The target was a transcriptional regulator from Eubacteriales.

Target sequence: MAECKCISEQPRIFKKDVDLLGSDKLNKMSSVANALSDPIRLQILYLLKQHEDICTCEFQELLDLSQSKVSYHLKILLDAGLINREVIANWRHYSLIDKNILEKIEKLMS

Starting binder sequence: GISEDAKRLIKFVALVWLIAGDGDWRDPKEFEEIAKESYLFFKLMSDKYDVSEEEFKKIFKKSLEELA

Predicted structure:
């Protein structure tokens, strides 16, 4: 049995055959919505509300997550504009951009 | 009427815009464009709710006032 390959017939759909949404603003809004739609990321925001800055290793301990998982979630929050990153004495520290973000999220539920 | 679930989604869209958006929603000229783009985002998130653009704009603006 030398190979067992999925052979797919490619439908020929080219860029001229489709429309794409090109709004930069739509992309930014989608990024923020995605960042807020994960319980681990909401927990990270909650931790940052309680403590002004937290480093990566502290998140690992507090959340029982690997470095790669913590870095993944922090990057999503950073790219969405929800947290800041600073290097202080060669350590990465994270903080909320809007300290009231969790209160605003809570208002959505009422 | 507009369901409570639809109102909550519109409030979420307003929060998302406040975080991600660029511009002054309090300026009537800018608000019209902001609301049109946000309505598109709302419709792309869910096709379940029968909410007109005018109904959306009313709730969206109220939500911005509450969240800002």
């Amino acid at each position: 049995m030398a190979e067992c390959k999925c052979i797919s017939e490619q439908p020929r759909i080219f860029k001229k055959d489709v429309d794409l949404l090109g709004s930069d603003k739509l992309n930014k809004m989608s990024s923020v919505a995605n960042a807020l739609s994960d319980p681990i990321r909401l927990q990270i925001l909650y931790l940052l509300k309680q403590h002004e800055d937290i480093c990566t290793c502290e998140f690992q301990e507090l959340l029982d997550l690997s470095q790669s998982k913590v870095s993944y979630h922090l990057k999503i929050l950073l790219d969405a504009g929800l947290i800041n990153r600073e290097v202080i004495a060669n350590w990465r520290h994270y903080s909320l951009i809007d300290k009231n973000i969790l209160e605003k999220i809570e208002k959505l539920m009422s | 009427g507009i369901s409570e679930d639809a109102k909550r989604l519109i409030k979420f869209v307003a929060l998302v815009w406040l975080i991600a958006g660029d511009g002054d929603w309090r300026d009537p000229k800018e608000f019209e464009e902001i609301a049109k783009e946000s309505y598109l985002f709302f419709k792309l998130m869910s096709d379940k709710y029968d909410v007109s653009e005018e109904e959306f704009k009313k709730i969206f603006k109220k939500s911005l006032e509450e969240l800002a």

All structures, and every judgement of whether a mutation strengthened, weakened or preserved binding, were computed rather than measured.

The starting binder, which served as the initial reference, was changed by Leu15Tyr. What followed for predicted binding was severe impairment. Leu15, in binder helix 1, had rested against target Lys104, Ile105 and Leu108, whereas the variant could not be placed reliably on the target. A larger, rigid ring ending in a hydroxyl probably fitted poorly among these aliphatic chains.

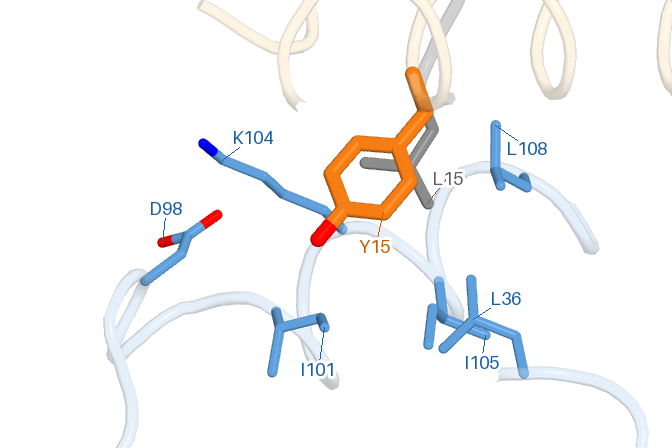
Leu15Tyr, with the old side chain in gray, the new one in orange and target residues, including Lys104, Ile105 and Leu108, in blue. Dashes in these pictures mark polar contacts in a single prediction; a bond that most other predictions lack is treated as absent in the text.

With Ile19Val, affinity was predicted to stay about the same, and the reference was retained. Ile19 in binder helix 1 had touched target Val32, Leu82 and Ile101. Valine, one carbon smaller, no longer reached Ile101, suggesting that this contact contributed little.

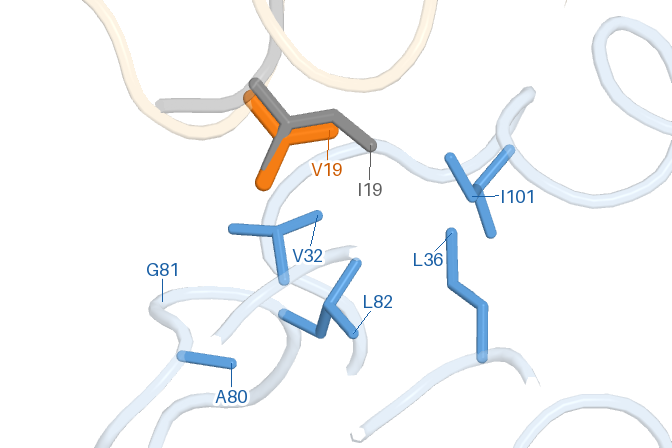
Ile19Val beside target Val32, Leu82 and Ile101.

Glu66Trp seemed to leave modelled affinity roughly where it was and was not carried forward. This helix 3 position exchanged a backbone hydrogen bond to target Lys107 for packing against the same residue. Binder Lys11 and Leu67 also gained contact with target Leu108, and binder Leu15 with target Ile101, but the extra packing brought no net benefit.

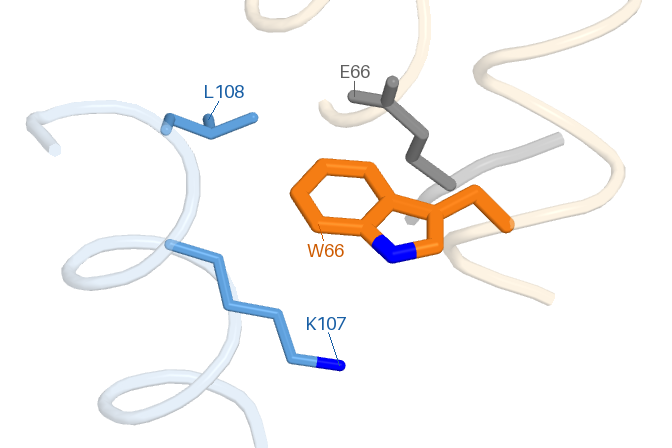
Glu66Trp beside target Lys107 and Leu108.

The binder was changed by Val16Asp, and a large loss of predicted binding followed. Val16 in helix 1 had sat against target Met29, Val32 and Ala33, and no dependable complex emerged with aspartate. Burying a carboxylate on this nonpolar patch would presumably strip it of water without offering a polar partner.

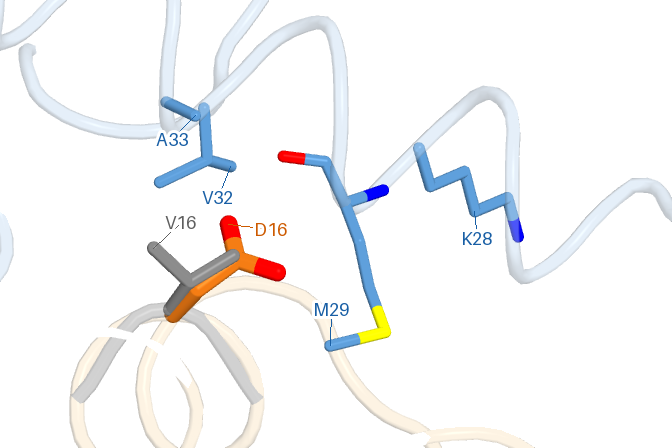
Val16Asp, with the variant laid onto the reference pose, near target Met29, Val32 and Ala33.

In the case of Phe12Tyr, affinity was expected to fall sharply. Phe12 in binder helix 1 had contacted target Ala33 and Leu108, but the variant's position on the target was uncertain. Tyrosine adds only a hydroxyl, so the site probably lacked either room or a hydrogen-bond partner at the tip of the ring.

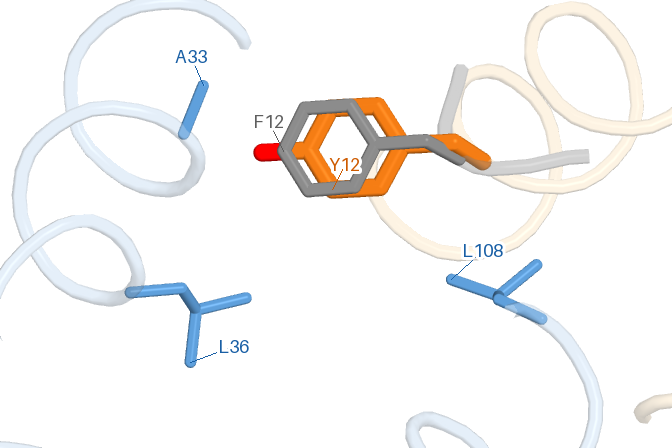
Phe12Tyr among target Ala33, Leu36 and Leu108.

It appeared that Ala20Pro left computed affinity far lower. Binder Ala20 had lain against target Lys28, Met29 and Val32, and the variant had no well-defined binding mode. Proline lacks an amide hydrogen and restricts the backbone, so it may have distorted this part of helix 1.

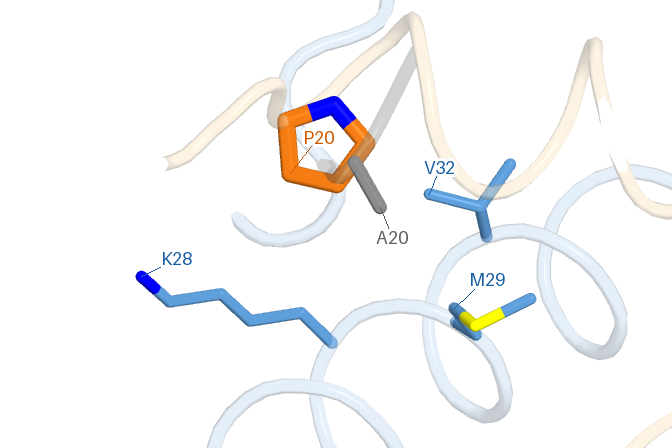
Ala20Pro beside target Lys28, Met29 and Val32.

The mutation Val16Ile was introduced, and predicted binding was impaired. The fit of binder helix 1 against target Met29, Val32 and Ala33 could no longer be modelled with confidence. Because isoleucine keeps valine's branching and hydrophobicity, the result suggested little space for an extra carbon.

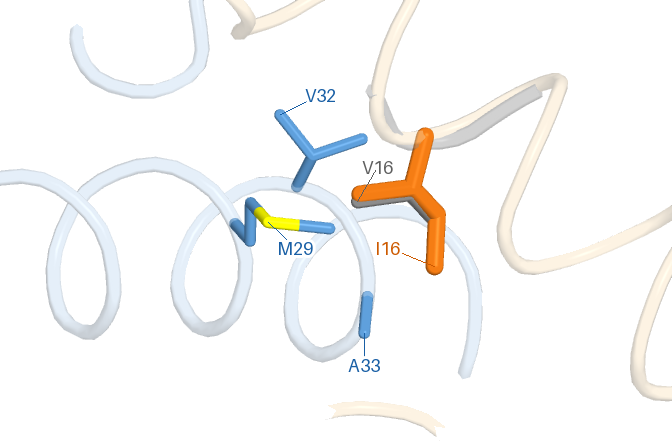
Val16Ile facing target Met29, Val32 and Ala33.

With Phe41Leu, affinity was predicted to decrease. Phe41 in binder helix 2 had covered target Leu26, Met29 and Ser30, while the variant found no reliable placement. Leucine remained hydrophobic but probably could not replace the broad, flat face of the ring.

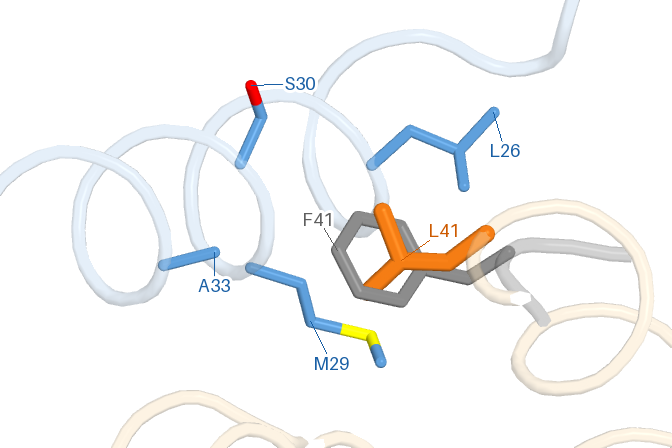
Phe41Leu beside target Leu26, Met29 and Ser30.

Val16Met seemed to leave modelled affinity much lower. Valine's contacts with target Met29, Val32 and Ala33 gave way to an uncertain complex. Together with the aspartate and isoleucine variants, the long, flexible methionine suggested that this helix 1 position needed a side chain both nonpolar and compact.

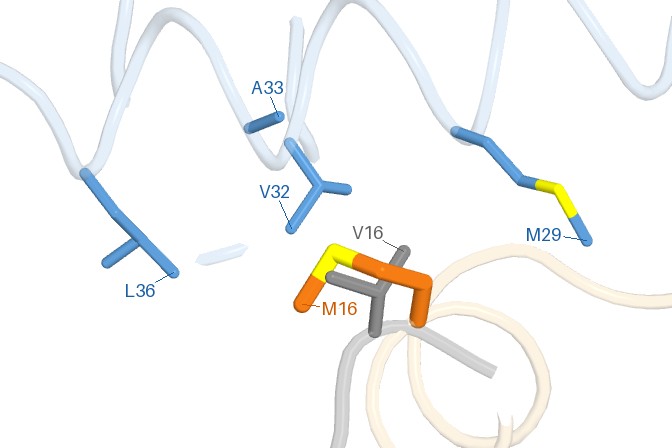
Val16Met among target Met29, Val32, Ala33 and Leu36.

The binder was changed by Arg8Met, and the predicted result was weaker binding. Arg8 in helix 1 had only grazed target Leu108, yet the variant could not be positioned with confidence. The contacts did not explain this loss.

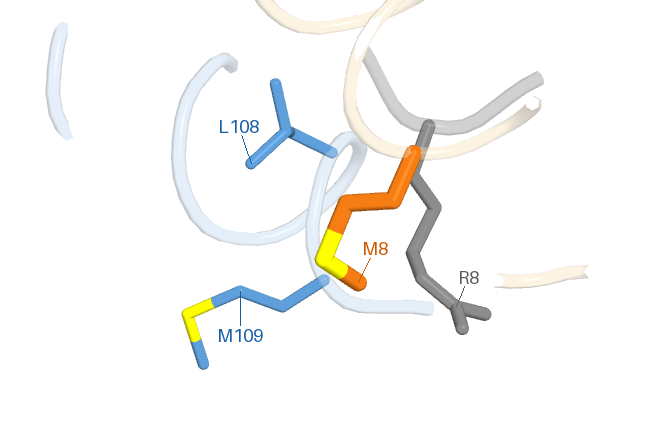
Arg8Met near target Leu108 and Met109.

In the case of Ile19Glu, affinity was expected to increase, and the variant became the reference. Glutamate at this helix 1 position kept contact with target Leu82 and Ile101, left Val32, reached Asp98 and formed a salt bridge with Lys104. Elsewhere, binder Lys11 gained contact with target Leu108, and binder Glu37 lost its salt bridge to target Lys25. The methylene groups of glutamate probably preserved enough packing, as valine had, while the new ion pair appeared to outweigh repulsion from target Asp98.

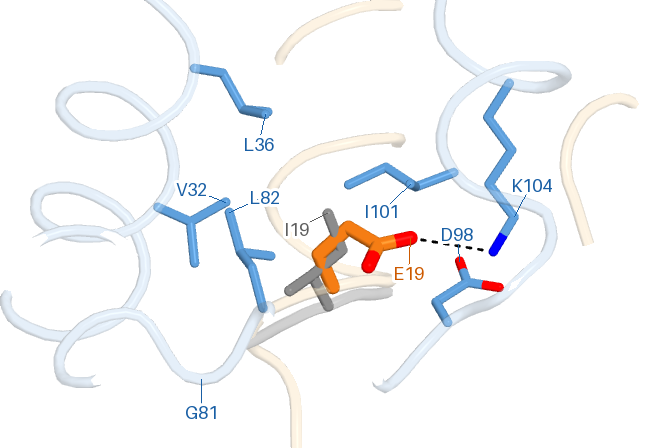
Ile19Glu with target Val32, Leu82, Asp98, Ile101 and Lys104.

It appeared that Phe41Asn left computed affinity far below that of the new reference. Without the helix 2 ring against target Leu26, Met29 and Ser30, no trustworthy complex was obtained. Asparagine gave up hydrophobicity as well as size, which may explain why its penalty was larger than that seen earlier with leucine.

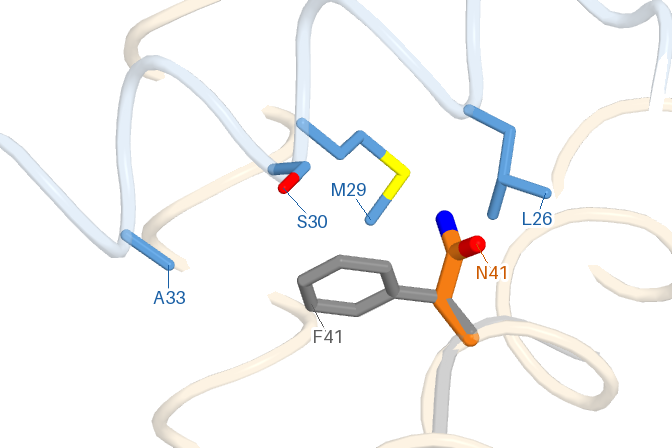
Phe41Asn, with the variant laid onto the reference pose, near target Leu26, Met29 and Ser30.

The mutation Glu66Val was introduced, with essentially no net effect on predicted binding, and was not kept. The backbone hydrogen bond from binder helix 3 to target Lys107 persisted. Since neither valine nor tryptophan differed appreciably from glutamate in outcome, this side chain probably mattered little.

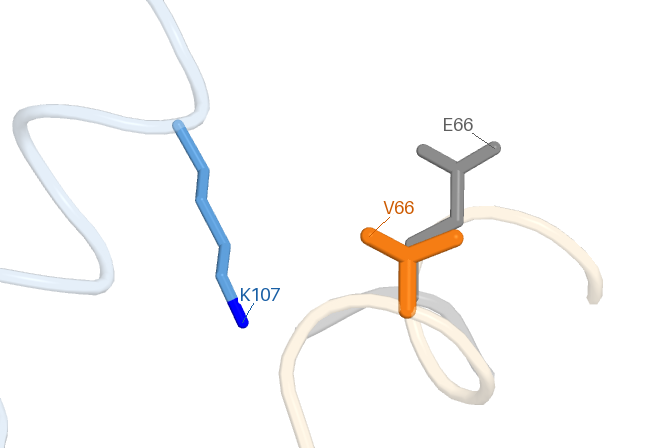
Glu66Val beside target Lys107.

With Leu15Ala, affinity was predicted to drop steeply. Leucine had extended from binder helix 1 to target Lys104, Ile105 and Leu108, and the variant lacked a convincing bound arrangement. A methyl group probably left this site underfilled, whereas tyrosine had been too bulky or too polar.

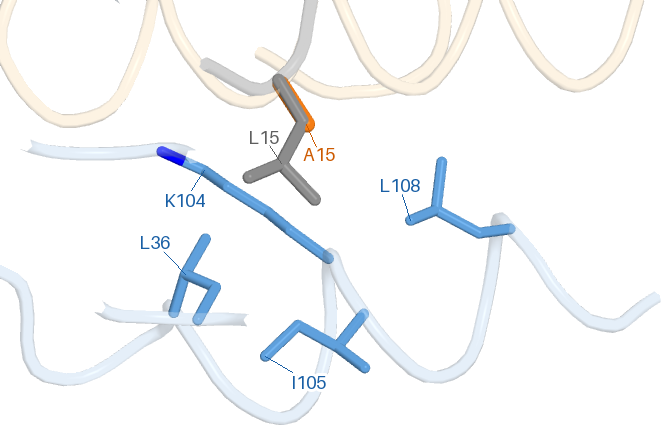
Leu15Ala, with the variant laid onto the reference pose, near target Lys104, Ile105 and Leu108.

Asp22Gly seemed to leave modelled affinity higher, and it joined Ile19Glu in the reference. Asp22, in a binder loop, had made a backbone hydrogen bond to target Lys25 in the starting design but only brushed it in the Ile19Glu background. Glycine restored that bond. Binder Ala20 also gained a backbone hydrogen bond to target Lys25 while losing contact with target Val32, and binder Glu37 gained a hydrogen bond to target Ser23. The conformational freedom of glycine may have let the loop settle into a better geometry for these bonds.

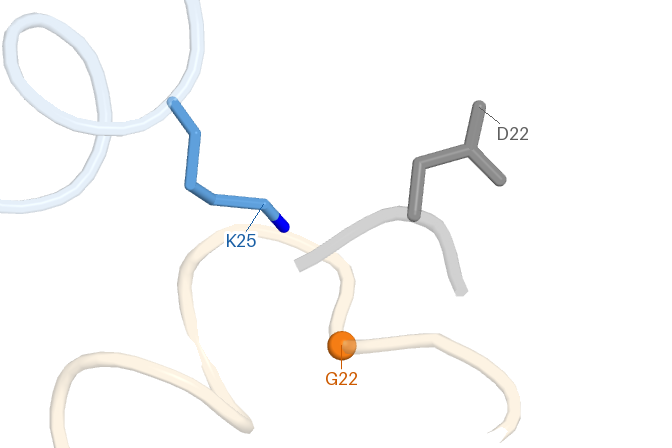
Asp22Gly, with the previous binder laid onto the new pose, beside target Lys25.

The binder was changed by Leu67Val. Predicted binding was enhanced, and the mutation was carried forward. Valine in helix 3 kept leucine's contacts with target Lys104 and Lys107 and added Leu108. Binder Phe12 and Leu15 both lost contact with target Leu108, Phe12 gained target Met109, and binder Glu66 lost its backbone hydrogen bond to target Lys107. The shorter side chain may have allowed a more favorable repacking around this target helix, although no single contact clearly accounted for the gain.

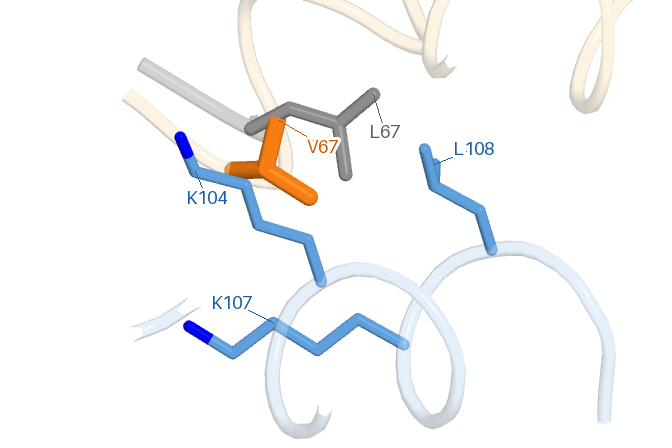
Leu67Val beside target Lys104, Lys107 and Leu108.

The best design overall was Ile19Glu+Asp22Gly+Leu67Val. It was predicted to bind far better than the starting binder, and its interface was modelled with confidence.

Final binder sequence: GISEDAKRLIKFVALVWLEAGGGDWRDPKEFEEIAKESYLFFKLMSDKYDVSEEEFKKIFKKSLEEVA

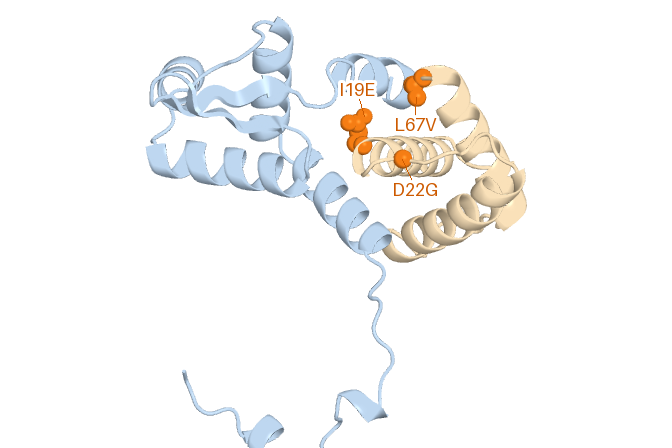
The whole final complex, with the target in pale blue, the binder in pale orange and the positions changed by Ile19Glu+Asp22Gly+Leu67Val as orange spheres.

For this target, the predictions favored a closely fitted hydrophobic core carried by binder positions 12, 15, 16 and 41. They preferred phenylalanine at 12 against target Ala33, Leu36 and Met109, leucine at 15 against target Lys104 and Ile105, a compact valine at 16 against target Met29, Val32 and Ala33, and a broad aromatic ring at 41 over target Leu26, Met29 and Ser30. Around that core, they favored glutamate at binder position 19 within reach of target Lys104, alanine at 20 and glycine at 22 making backbone hydrogen bonds to target Lys25, and a short, branched side chain at 67 beside target Leu108. Binder position 66 tolerated very different side chains.

The predictions argued against adding charge or polarity to the binder's core, enlarging Val16, shrinking Phe41 or changing the size of Leu15 in either direction. They also disfavored proline at binder position 20 and, for reasons the contacts left open, methionine in place of Arg8.